The target was the EXLDI protein from Mycobacteriales.

Target sequence: MPNKTIYVADEDLPVLERAQQVAGGTISGAIIAALRDYVRAADYRDAGYEEVVVRDGPDGVRRKRFFGRPLADETEFDDETGNATERAIYEGRTGRIVLAVHHVDWEKFPIRRDRKPTGNWFKDLTGISSVRSLFTADLPDWGDYEVHVVDTVDELKDLVPQRLLERAIAAVRPDIEDLDV

Starting nanobody, numbered sequentially: QVQLQESGGGLVQAGGSLRLSCTTSGFTSGPYLISWFRQAPGEEREFVGAIGYPGGRTDYADSVKGRFTISRDNAKNTFYLQMNSLKTEDTAVYYCAKEEMIFGWRTPKLYIYWGQGTQVTVSS

All structures and binding outcomes described here were computed, and none was measured in an experiment.

In the F103V variant, the association with the target was predicted to be far weaker than in the starting design, which remained the incumbent. Phe103, in CDR3, had rested against the target's Phe77, Glu86 and Val104. Valine was probably too short to cover these strand residues, although the variant could not be placed reliably.

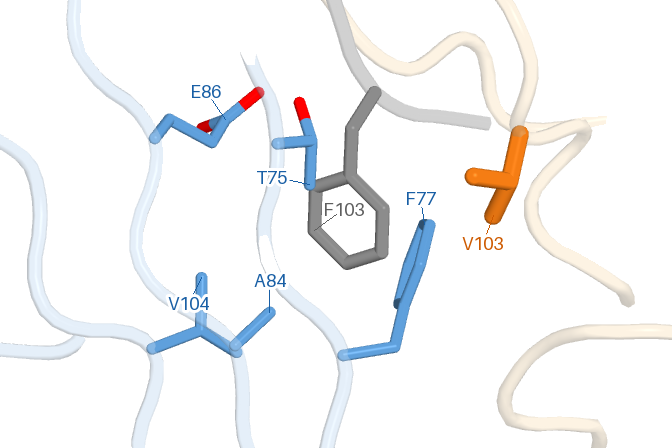
F103V overlaid on the earlier pose, with the old side chain gray, the new one orange, and target residues including Phe77, Glu86 and Val104 blue. These views use one predicted model apiece and draw its polar contacts as dashes; the discussion ignores those that don't recur across predictions.

With S29D in CDR1 and P54A in CDR2, the complex was expected to be far less stable. Ser29 had only grazed the target's Phe77, whereas Pro54 had fitted against its Glu80–Gly82 loop and Trp106, making a backbone hydrogen bond to the latter. The proline seemed the likelier loss, but the edits were not separated and no trustworthy pose emerged.

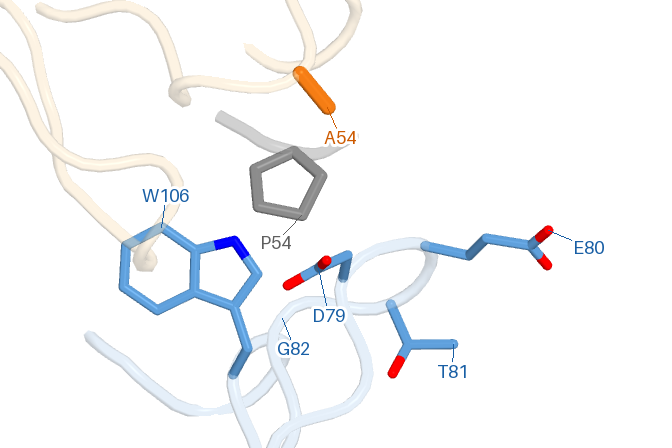
P54A overlaid on the earlier pose, beside target Glu80, Thr81, Gly82 and Trp106.

The predicted effect of P31G on affinity was detrimental. Pro31, in CDR1, had leaned on the target's Trp106. Glycine removed that ring and may have loosened the loop, though the variant's placement was too uncertain to tell.

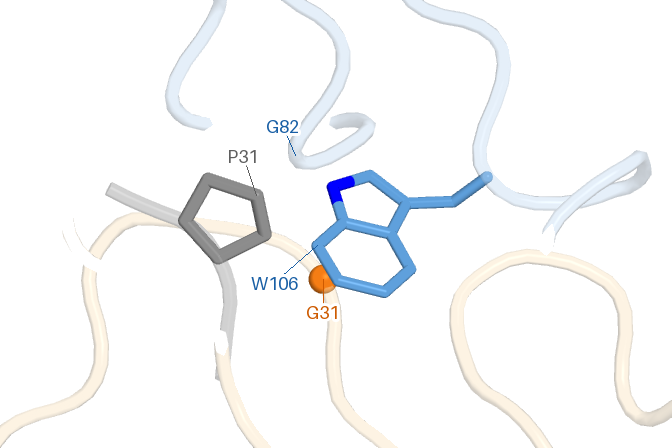
P31G with target Gly82 and Trp106.

Computed binding strength for P54V was far lower than for the incumbent. No dependable pose showed what became of the contacts with the target's Glu80–Gly82 loop and Trp106. Since valine roughly matches proline in size, the ring's shape or its restraint of the backbone may have mattered more than bulk.

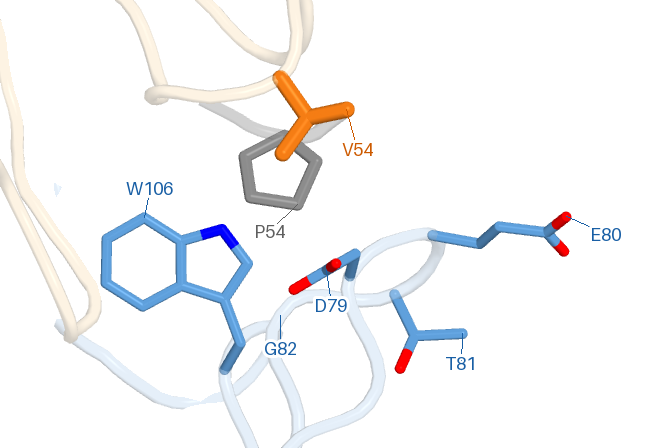
P54V overlaid on the earlier pose, near target Glu80, Thr81 and Trp106.

Once P54W was introduced, binding was expected to fall sharply, and the binder again lacked a reliable placement. Smaller, similar and larger replacements had all fared badly, alanine alongside another edit, suggesting that proline's geometry held CDR2 against the target's loop and Trp106.

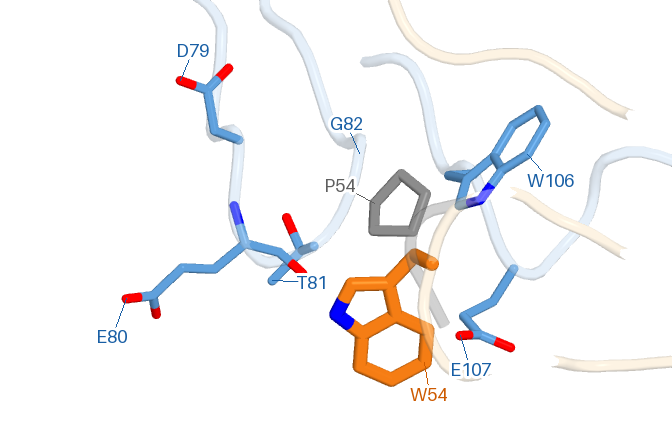
P54W overlaid on the earlier pose, near target Glu80, Trp106 and Glu107.

What Y53S and T107N did to predicted binding was weaken it greatly. Tyr53, in CDR2, had merely brushed the target's Trp106, and Thr107, in CDR3, had no persistent partner. These contacts did not explain the loss, and the variant gave no credible pose.

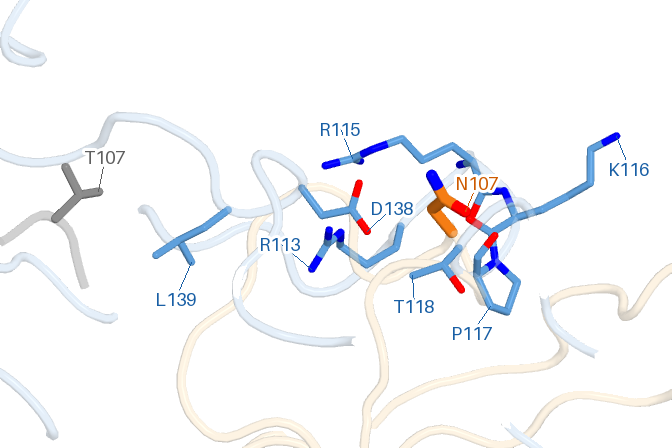
T107N overlaid on the earlier pose, with target Arg115, Pro117 and Leu139.

In the G52K variant, the modelled association was stronger than in the incumbent, and the edit was carried forward. Gly52, in CDR2, had scarcely reached the target's Trp106 and Ile111. Lysine lay against both and hydrogen-bonded to the backbone of target Trp106, Glu107 and Phe109. Its long nonpolar stem and charged tip apparently suited a site where a helix gives way to a loop, typically leaving carbonyls exposed. The binder's Phe47 and Ala50 also gained contact with target Ile111, while its Leu33 lost touch with Trp106.

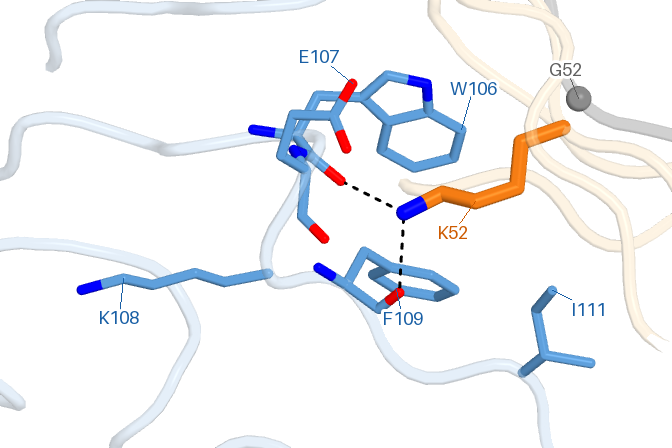
G52K with target Trp106, Glu107, Phe109 and Ile111.

When the binder acquired F103G and Y111Q, both in CDR3, the complex was predicted to be less stable. Glycine gave up the packing on target Phe77, Glu86 and Val104, while binder position 111 had no lasting contact before or after. The pose shifted, and the binder's Gly104 lost its backbone hydrogen bond to Glu86. The missing ring was the more plausible cause, though it was not isolated.

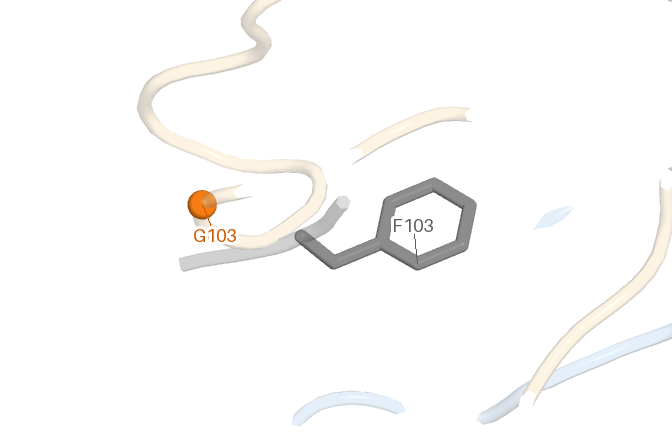
F103G with the old binder overlaid on the new pose and no target residue near enough to draw.

The expected effect of F103D on affinity was unfavorable. Aspartate kept none of phenylalanine's contacts, and the neighboring Gly104 again lost its bond to target Glu86. Repulsion from that glutamate may have contributed, but the loss of a large hydrophobic surface better accounted for valine, glycine and aspartate together.

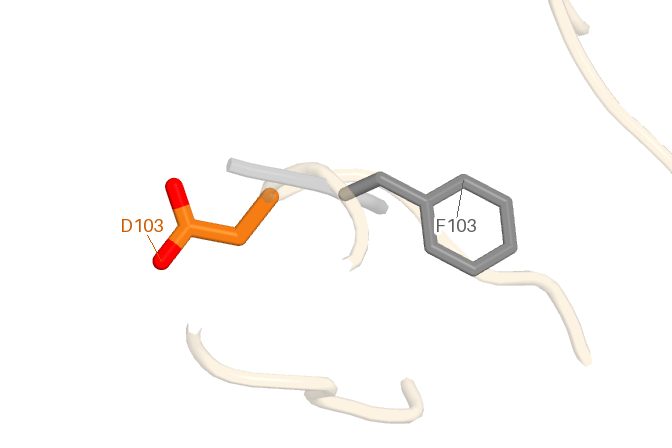
F103D with the old binder overlaid on the new pose and no target residue within drawing range.

Predicted binding strength for the variant combining Y32I, L33I and P108R was higher than for the incumbent, which it replaced. In CDR1, Ile33 kept leucine's contacts with target Phe109 and Ile111 and added Trp106, which position 32 still only skimmed. In CDR3, Arg108 replaced a marginally engaged proline and formed a salt bridge with target Asp141. Closer packing, charge pairing or both could have supplied the gain.

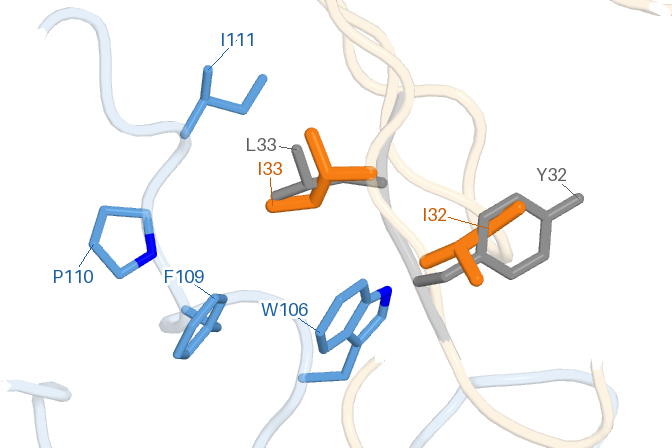
L33I and Y32I with target Trp106, Phe109, Pro110 and Ile111.

Once S29Q, G104I and R108F were made, binding was expected to decrease. Gln29 lost only a glancing contact with target Asp79, but Ile104 lacked glycine's backbone hydrogen bond to target Glu86, and Phe108 traded the Asp141 salt bridge for packing on target Phe109. The binder's Trp105 also lost its hydrogen bond to target Tyr90. Added hydrophobic bulk seemed a poor substitute for these polar links.

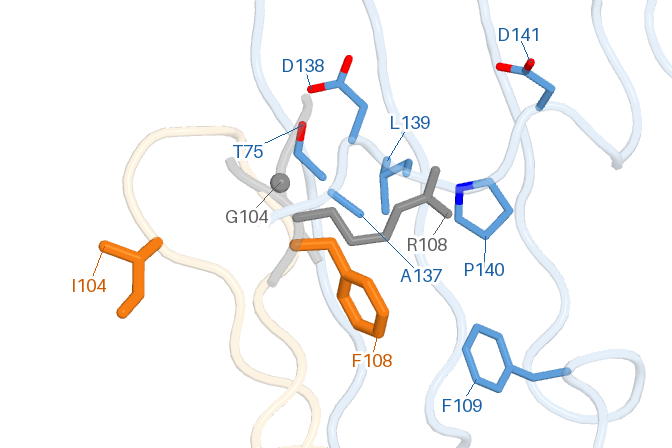
R108F and G104I with target Thr75, Phe109 and Asp141.

What E99Y, W105M and Y113D, all in CDR3, did to computed binding was weaken it. Tyr99 exchanged a salt bridge with target Arg115 for contact with Phe122. Trp105 had engaged target Glu86, Ala88, Tyr90 and Ala100, of which methionine retained only Ala88, and Asp113 lost a faint contact with target Arg132. The binder also shifted, drawing its Ile33 away from target Phe109 and Ile111, so no single edit could be blamed.

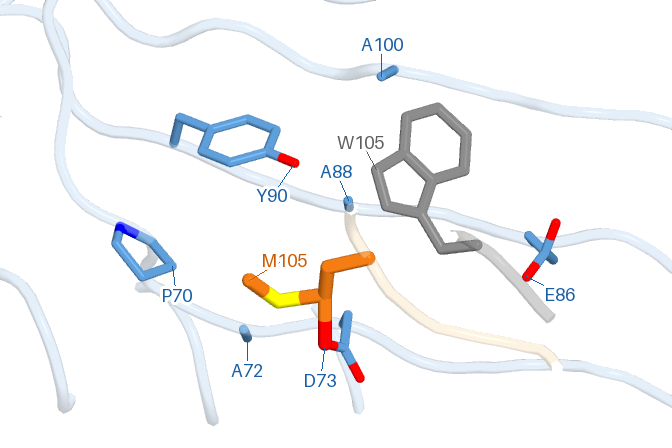
W105M with target Glu86, Ala88, Tyr90 and Ala100.

In the variant carrying E99W, F103Y and G104Y, the predicted association was far weaker than in the incumbent. In an altered pose, Trp99 met target Phe122, Thr126 and Ile128 but forfeited the Arg115 salt bridge. Tyr103 kept target Phe77 but lost Val104, and Tyr104 lacked the backbone bond to target Glu86. Together, the larger side chains may have prevented CDR3 from seating closely.

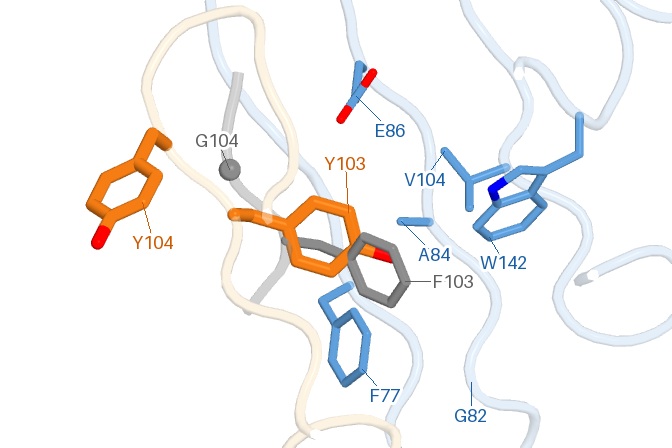
F103Y and G104Y with target Phe77, Glu86 and Val104, the old binder overlaid on the new pose.

With W105Y and L110I in CDR3, the complex was expected to be more stable, and this variant became the incumbent. Tyr105 gave up tryptophan's hydrogen bond to target Tyr90 for one to the backbone of target Arg55. It retained the target's Glu86, Ala88 and Ala100 and also reached Val54, Val101, His102 and Tyr145. Ile110 touched target Leu139 as leucine had. A closer fit of the smaller ring against the strands was thus the likelier explanation, although neither edit was tested alone.

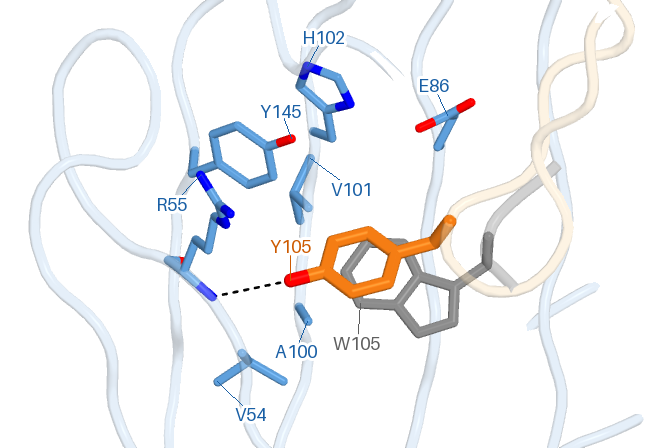
W105Y with target Val54, Arg55, His102 and Tyr145.

No appreciable effect on affinity was predicted for Y53S with I110R, and the incumbent stayed. Ser53, like tyrosine, hardly met the target's Trp106. Arg110 lost the packing on target Leu139 and gained a hydrogen bond between its backbone and that of target Phe135, but sat near the target's Arg112 and Arg115, so gains and repulsion may have cancelled. Tolerance of Y53S here cast suspicion on T107N in the earlier pair, though the backgrounds differed.

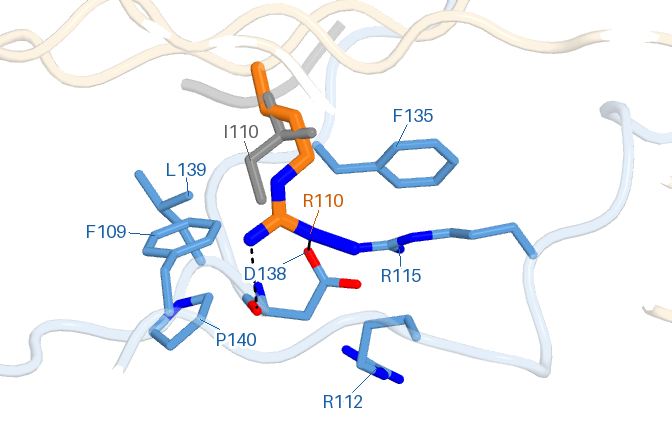
I110R with target Arg112, Arg115, Phe135 and Leu139.

The best design overall carried Y32I, L33I, G52K, W105Y, P108R and L110I. It was predicted to bind far better than the start, with moderate confidence in its modelled interface.

Final sequence: QVQLQESGGGLVQAGGSLRLSCTTSGFTSGPIIISWFRQAPGEEREFVGAIKYPGGRTDYADSVKGRFTISRDNAKNTFYLQMNSLKTEDTAVYYCAKEEMIFGYRTRKIYIYWGQGTQVTVSS

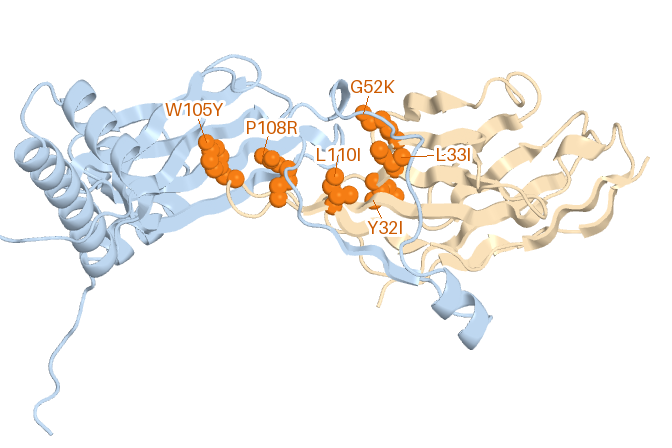
The final complex, with the target pale blue, the binder pale orange and side chains differing from the start as orange spheres.

The predictions favored a binder that surrounded the target's Trp106, Phe109 and Ile111, using proline at 31 and 54, an aliphatic side chain at 33 and lysine at 52 to reach the backbone. Along the target's strands, they favored phenylalanine at 103, glycine at 104 with its backbone bonded to Glu86, and tyrosine at 105. Complementary charges completed the modelled interface, pairing binder Asp59 and Glu99 with target Arg113 and Arg115, binder Arg106 with Asp73, and binder Arg108 with Glu86 and Asp141. The predictions argued against replacing either proline or removing the ring at 103 and, on the weaker evidence of combined edits, against crowding position 104 or trading the salt bridges at 99 and 108 for aromatic bulk.